Tuning a nanobody against GrdX

The target is the GrdX protein of Hafnia alvei: MNAPYIISNNPAVYAKYGESAHGELSLSKQEGYLQVLLAARNAIHQGHHLLMHPESGSVKPYQTPYRSLLLEVNDTLDMDSLLMIEQAIARFQGFIEMRAIPQQHHYSQETLQDFQTIDLSLVTQGFVQTMEKT

The starting nanobody, numbered sequentially and not by an antibody scheme, is: QVQLQESGGGLVQAGGSLRLSCAASGSDLSDFAFGWYRQAPGKQRELVAVISNSSPAYADSVKGRFTISRDNAKNTVYLQMDSLRPEDTAVYYCNALDVNENYYEYWGQGTQVTVSS

Predicted starting complex, target first:
């Protein structure tokens, strides 16, 4: 019924789902982790619903630079989605304030790719689970 | 920028009613989502009610007793609070969110609501 879509800052998600011919899933690109969460909050206020927990996975939000979220287009304000995203935003902002952003430290390219792969796996798992429920 | 000012708080007996107002200045609020939050002493701030372009939504603890509404001509959002209980005692905050850009979130300074038994 309702079309699912992804909000993401993850290049691996862009590569898998951004190509229109084989990826029927709409994709909204954001420049940072917090921007993904904030864009999801805006979508929820537009009546869209979260299809996965915004902090899913074993990696804590502040330990990875990547986040992808699966939503569906709808026309009702879903309080459960709003509460989940508000908590995720507050926790992430609290982490930022505590750590102060250091100068651009690099994870190795391999580590960044591992984080990208994990995040892609989580959103893909959410999509598969959503399709299994239909 | 947008500035929000709450009013209408005060002391009321249990079972009574209050109407909170959140007046905005500096912008047209027609494209904003609004929320009312509250914080009791020693507790975390909690979402009470929200209104956007979709239907309003309420926390379970206030459903049927509280009503959020907005008057875009006056740039004002209201929280009608009926059947008040002592556990509704808190500072109530208005929140406004620009749903098109999302990094602009505005808060009022709060208004005290005290419900005595």
């Amino acid at each position: 019924m309702n079309a699912p879509y992804i909000i993401s800052n993850n290049p691996a998600v862009y590569a898998k789902y951004g190509e229109s011919a084989h990826g029927e899933l709409s994709l909204s690109k954001q420049e940072g982790y917090l921007q993904v969460l904030l864009a999801a909050r805006n979508a929820i206020h537009q009546g869209h619903h979260l299809l996965m927990h915004p902090e899913s996975g074993s990696v804590k939000p502040y330990q990875t630079p990547y986040r992808s979220l699966l939503l569906e287009v709808n026309d009702t304000l879903d309080m459960d989605s709003l509460l989940m995203i508000e908590q995720a935003i507050a926790r992430f902002q609290g982490f930022i304030e505590m750590r102060a952003i250091p100068q651009q430290h690099h994870y190795s390219q391999e580590t960044l790719q591992d984080f990208q792969t994990i995040d892609l796996s989580l959103v893909t798992q959410g999509f598969v689970q959503t399709m299994e429920k239909t | 920028q947008v500035q929000l000012q709450e009013s209408g708080g005060g002391l009321v007996q249990a079972g009574g009613s209050l109407r909170l107002s959140c007046a905005a200045s500096g912008s047209d609020l027609s494209d904003f989502a609004f929320g009312w939050y509250r914080q009791a002493p020693g507790k975390q701030r909690e979402l009470v009610a929200v209104i956007s372009n979709s239907s309003p939504a309420y926390a379970d603890s206030v459903k049927g007793r509280f009503t959020i509404s907005r008057d875009n001509a006056k740039n004002t959002v209201y929280l009608q609070m009926d059947s008040l209980r002592p556990e509704d005692t808190a500072v109530y905050y208005c929140n406004a969110l620009d749903v098109n850009e999302n990094y602009y979130e505005y808060w009022g300074q709060g208004t005290q609501v005290t419900v005595s038994s």

All structures and outcomes here are computed predictions, and none has been measured.

What happens when the binder changes Ser52 to Lys in CDR2 and Asn100 to Lys in CDR3?

Result: The candidate ranks far worse than the start, which remains the template, the best design so far. Ser52 lies against target His45 and hydrogen-bonds to its backbone, while Asn100 only grazes the target. With both lysines, no reliable binding arrangement emerges, and neither can be blamed alone.

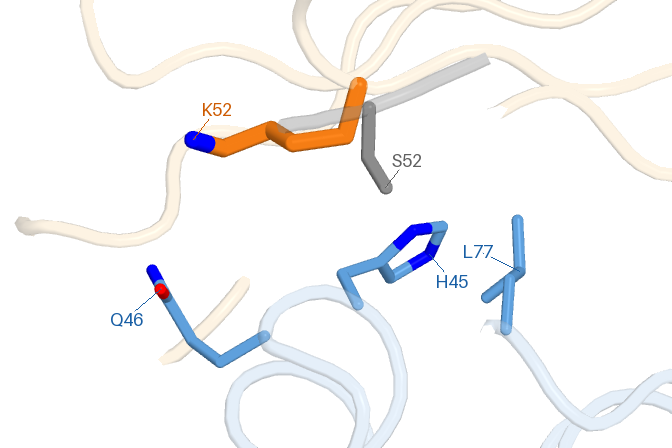
Ser52 to Lys is overlaid on the earlier pose near target His45, Gln46 and Leu77, with the old side chain gray, the new one orange and target residues blue. Here and below, any dashes link polar atoms that lie close in one sampled model; some don't hold up in repeat predictions, and the text doesn't count them.

How does the binder fare with Ser52 to Ala and, in CDR3, Asn102 to Tyr?

Result: It ranks far worse and cannot be placed with confidence. Asn102 has no stable contact to lose, whereas alanine removes the hydroxyl of Ser52. Losing the bond to target His45 is a plausible cause, though the bulky tyrosine may contribute.

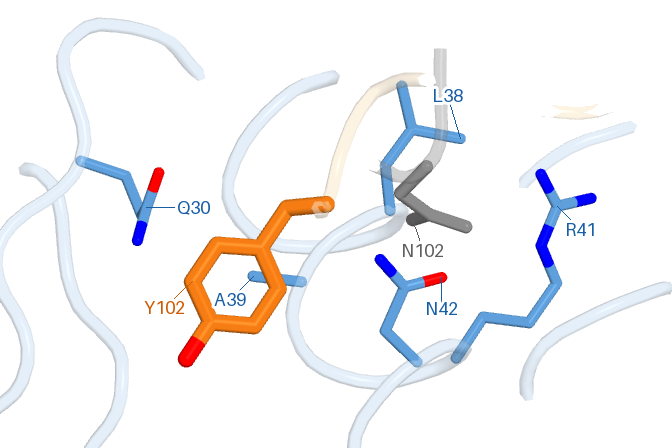
Asn102 to Tyr is shown with target Gln30, Leu38, Ala39, Arg41 and Asn42.

What does Val99 to Ala do in CDR3?

Result: The ranking is far worse, with no dependable pose. Val99 rests on target His45, and its backbone bonds to target Asn42. Alanine has the same backbone groups, so valine's nonpolar bulk probably helps seat the loop.

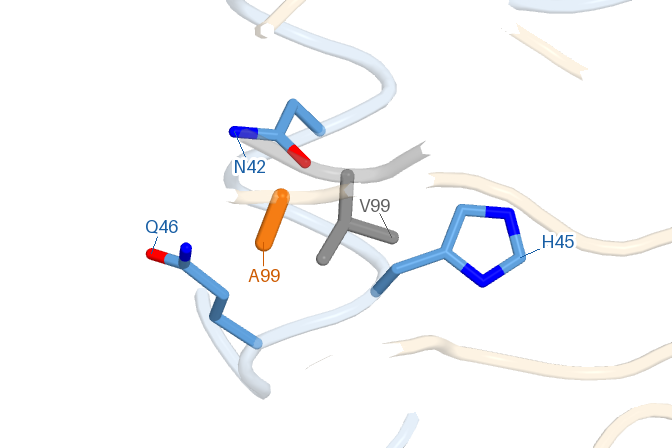
Val99 to Ala is shown with target Asn42, His45 and Gln46.

What about Ser52 to Asn on its own?

Result: This candidate ranks better and becomes the template. Asparagine keeps the bond to the target's His45 backbone and now leans on target Leu77 instead of His45. Binder Val99 also gains contact with target Gln46, and the backbone of binder Asn102 bonds to target Asn42. The longer polar side chain may let both loops settle more favorably.

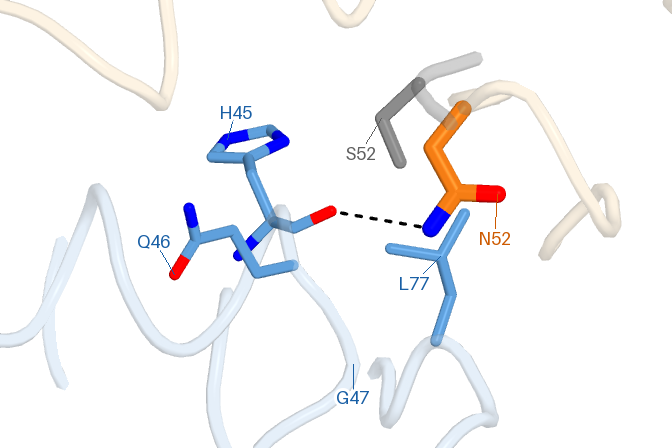
Ser52 to Asn appears beside target His45, Gln46, Gly47 and Leu77.

How does Tyr103 to Val in CDR3 compare?

Result: It ranks worse than the template. Tyrosine covers Leu38 and Ala39 on a target helix and hydrogen-bonds to target Gln30. Valine, apparently too short, makes no lasting contact.

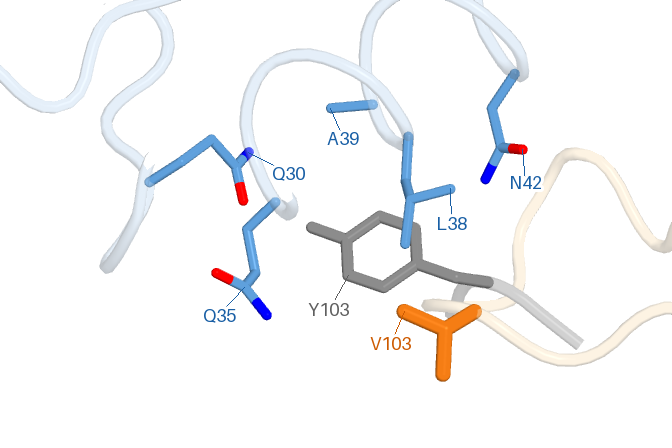
Tyr103 to Val is shown with target Gln30, Leu38 and Ala39.

What if Asn102 to Ser accompanies Tyr103 to Met?

Result: The pair ranks worse. Methionine still reaches target Leu38 and Ala39 but loses the bond to Gln30. Position 102 gives up its backbone bond to target Asn42, and binder Leu97 loses contact with target Arg41. Either substitution could be responsible.

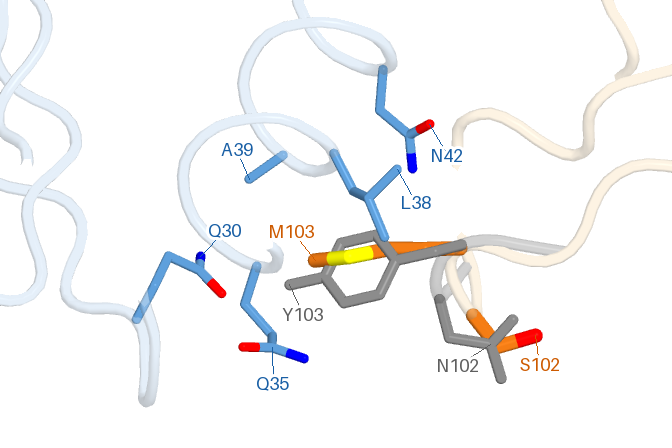
Tyr103 to Met and Asn102 to Ser appear with target Gln30, Leu38, Ala39 and Asn42.

What follows from Ile51 to Val in CDR2?

Result: The ranking is about the same, and the template stays. Both side chains merely brush target Leu77, so the missing carbon seems to matter little.

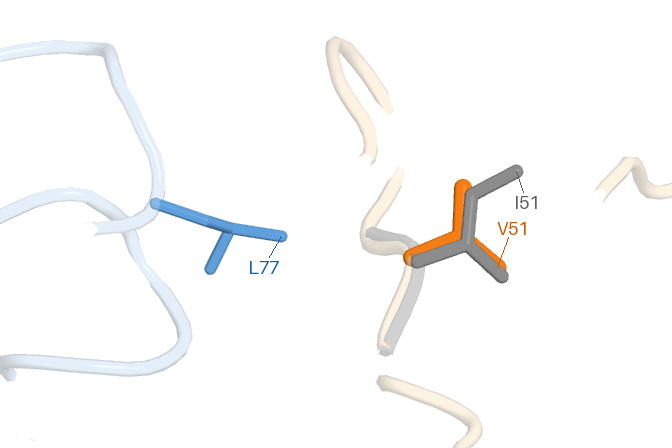
Ile51 to Val is shown near target Leu77.

How do Tyr58 to Arg in CDR2 and Glu105 to Lys in CDR3 fare together?

Result: They rank about level with the template and are not kept. Position 58 skims target Met79 either way. Glu105 forms a salt bridge with target Arg41, whereas lysine sits against that like-charged arginine and bridges to target Glu86. These neighboring opposite charges may make the exchange roughly even. Elsewhere, binder Ser55 gains a bond to the target's Leu77 backbone, while binder Leu97 loses contact with Arg41.

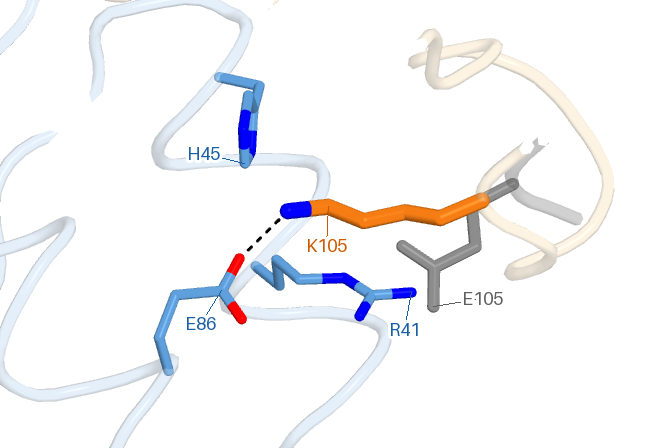
Glu105 to Lys is shown with target Arg41, His45 and Glu86.

What is the effect of Asn52 to Val?

Result: The candidate ranks far worse, and its placement becomes uncertain. Valine's branched, nonpolar side chain cannot replace asparagine's hydrogen bond to the target's His45 backbone, which likely explains the drop.

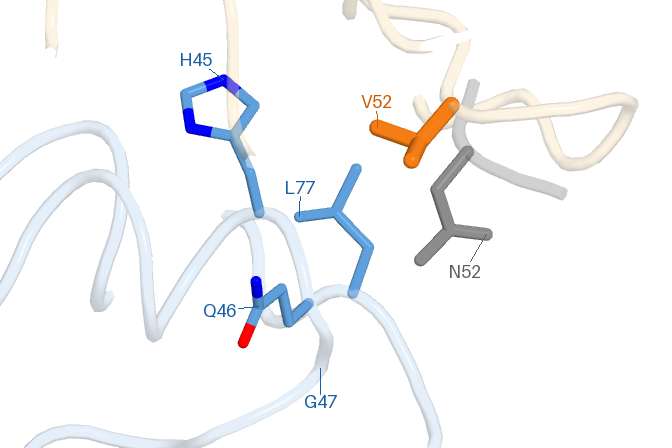
Asn52 to Val appears beside target His45, Gln46, Gly47 and Leu77.

Where does Leu97 to Tyr in CDR3 leave the design?

Result: It ranks far worse. Tyrosine keeps leucine's contacts with target Arg41 and His45 and adds a hydrogen bond to Glu86, but binder Asn102 loses its backbone bond to target Asn42. The larger ring may shift the loop, although the contacts hardly explain so large a fall.

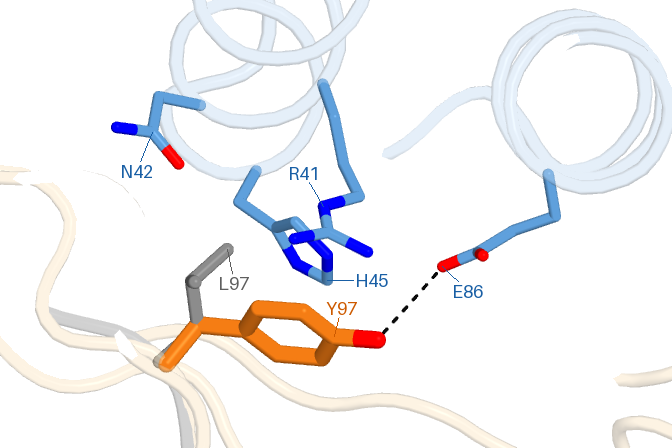
Leu97 to Tyr is shown with target Arg41, Asn42, His45 and Glu86.

What comes of combining Asn100 to Pro with Glu105 to Phe?

Result: The combination ranks far worse. In this template Asn100 hydrogen-bonds to target Gln46, and that bond disappears along with one from the binder's Val99 backbone to Gln46. Phenylalanine touches target Arg41 and Glu86 but cannot form a salt bridge. Proline's rigidity, the lost charge or both may be at fault.

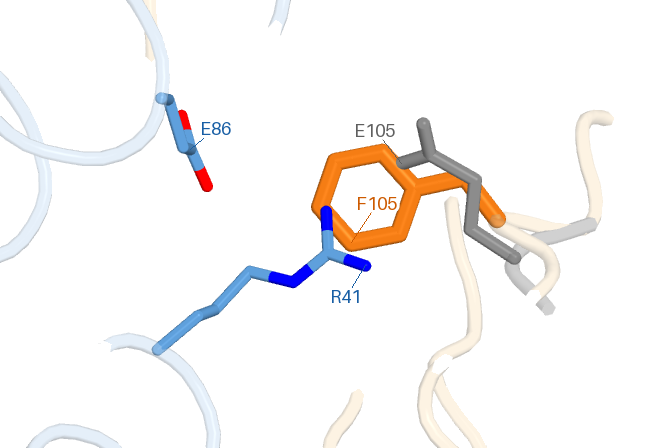
Glu105 to Phe is shown near target Arg41 and Glu86, with the old binder overlaid on the new pose.

How does CDR3 respond to Asp98 to Ile?

Result: The design ranks worse. Both residues only graze target Asn42, so the contacts offer no explanation.

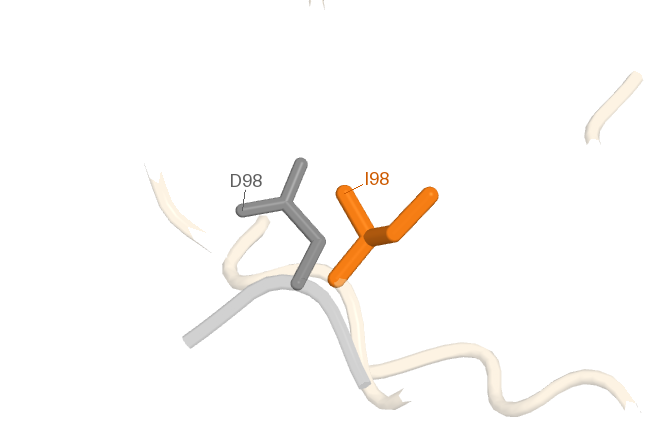
Asp98 to Ile is shown with no target residue close enough to draw.

What happens with Asn52 to Gly?

Result: A far worse ranking follows. Glycine loses the bond to the target's His45 backbone and the contact with Leu77. Binder Val99 also leaves its packing against target Gln46, and binder Asn102 loses its bond to target Asn42, suggesting that position 52 helps hold CDR3 in place.

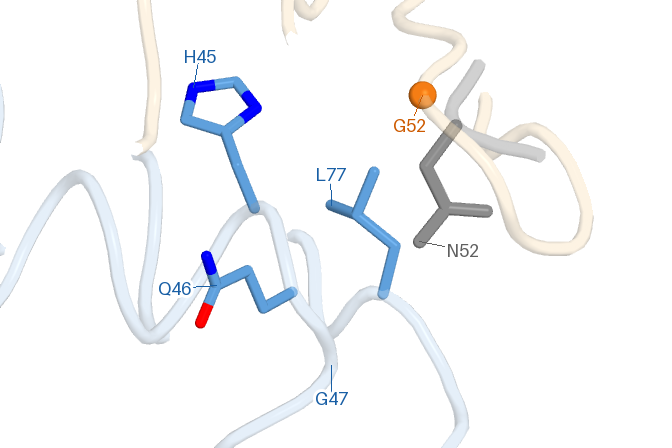
Asn52 to Gly appears beside target His45, Gln46, Gly47 and Leu77.

And Ser55 to Asn in CDR2?

Result: It ranks about the same, leaving the template unchanged. Serine lightly touches the target loop from Asp75 to Leu77, while asparagine bonds to the Asp75 backbone. Such a peripheral bond may do little more than replace one to water.

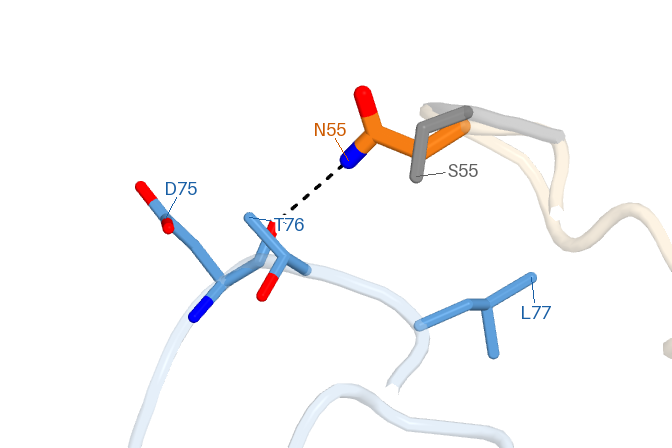
Ser55 to Asn is shown with target Asp75, Thr76 and Leu77.

What does Tyr103 to Glu bring?

Result: The candidate ranks worse. Glutamate keeps none of tyrosine's contacts, and its charge probably suits nonpolar target Leu38 and Ala39 poorly. Binder Asn102 trades its backbone bond for new contacts with target Gln30, Ala39 and Asn42, apparently without making up the loss. Binder Val50 also parts from target Leu77.

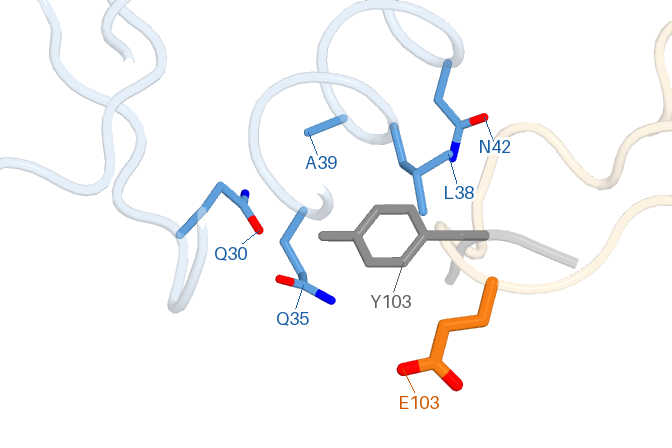
Tyr103 to Glu is shown with target Gln30, Leu38, Ala39 and Asn42.

How do Val50 to Arg in CDR2 and Asn100 to Ser compare with the template?

Result: Together they rank better, and both join Asn52 in the new template. Arginine preserves valine's contacts with target Leu77 and Leu82, presumably through its hydrocarbon stem, and adds packing and a hydrogen bond with His45. Position 100 exchanges its bond to target Gln46 for a backbone bond to Asn42, and binder Ser55 bonds to the target's Leu77 backbone. Neither substitution is tested alone, so the credit belongs to the pair.

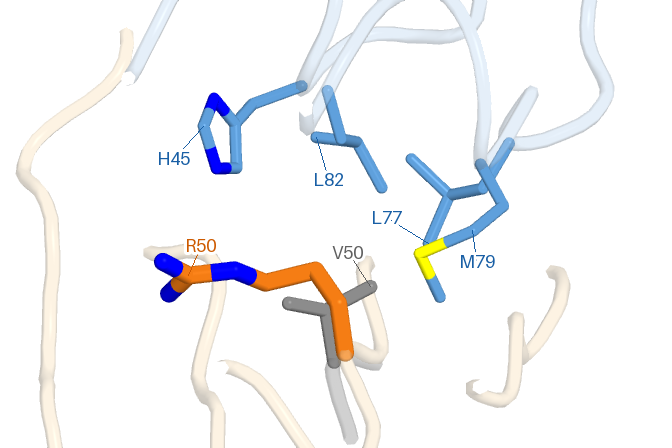
Val50 to Arg is shown with target His45, Leu77, Met79 and Leu82.

What about Tyr103 to Trp?

Result: Tryptophan ranks worse. In this template, tyrosine lies against target Leu38, Ala39 and Asn42, with its backbone bonded to Arg41. Tryptophan retains only the Leu38 contact and the backbone bond, suggesting that ring shape matters more than added size.

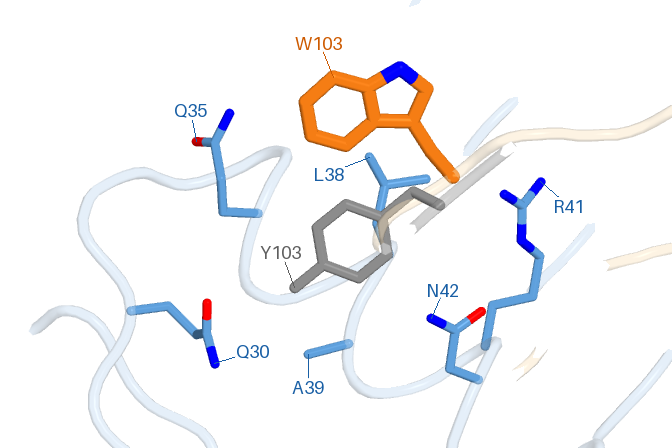
Tyr103 to Trp appears with target Leu38, Ala39, Arg41 and Asn42.

How does Ala57 to Gln in CDR2 fare?

Result: It ranks worse. Glutamine keeps alanine's contact with target Leu77, bonds to its backbone and reaches Met79, but binder Val99 comes off target His45. The gains at the edge may come at the expense of more valuable central packing.

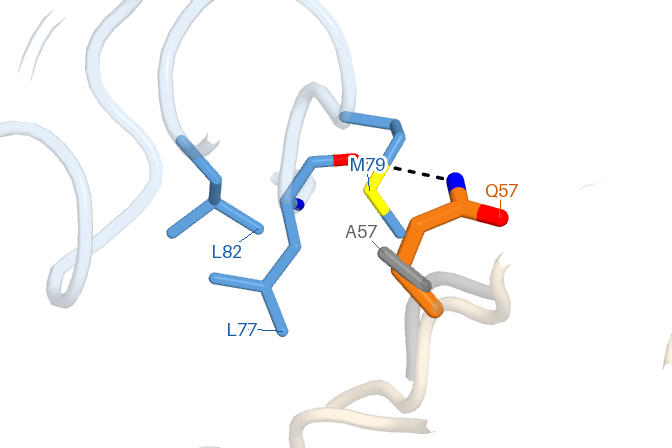
Ala57 to Gln is shown with target Leu77, Met79 and Leu82.

The best design overall carries Val50 to Arg, Ser52 to Asn and Asn100 to Ser. It ranks far better than the start, and its interface is predicted with moderate confidence.

Its sequence is: QVQLQESGGGLVQAGGSLRLSCAASGSDLSDFAFGWYRQAPGKQRELVARINNSSPAYADSVKGRFTISRDNAKNTVYLQMDSLRPEDTAVYYCNALDVSENYYEYWGQGTQVTVSS

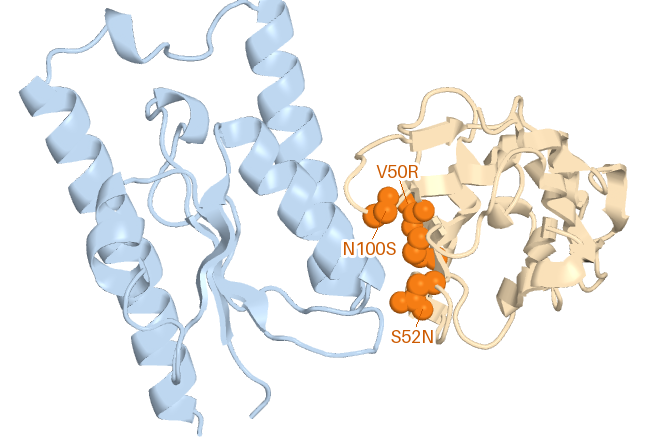
The final complex shows the target in pale blue and the binder in pale orange, with side chains that differ from the start as orange spheres.

The predictions favor a binder that surrounds target His45. Binder position 52 calls for a compact polar side chain that bonds to the His45 backbone, with asparagine the best tried. Binder Ala33, Leu97 and Val99 supply modestly sized nonpolar packing around it, and Arg50 is favored together with Ser100. At binder position 103, tyrosine suits the helix surface at target Leu38 and Ala39 better than any replacement tried. In the framework, Leu47 covers target Met79, Leu82 and Leu83, and Tyr37 bonds to target Glu86, though neither is varied here.

The predictions disfavor valine or glycine at binder position 52, shrinking Val99, enlarging Leu97 to tyrosine or Ala57 to glutamine, isoleucine at 98, and Pro100 combined with Phe105. They tolerate Val51, Asn55, and Arg58 paired with Lys105. An added hydrogen bond does not by itself predict tighter binding, so the contacts around target His45 and Asn42 are the ones to preserve first.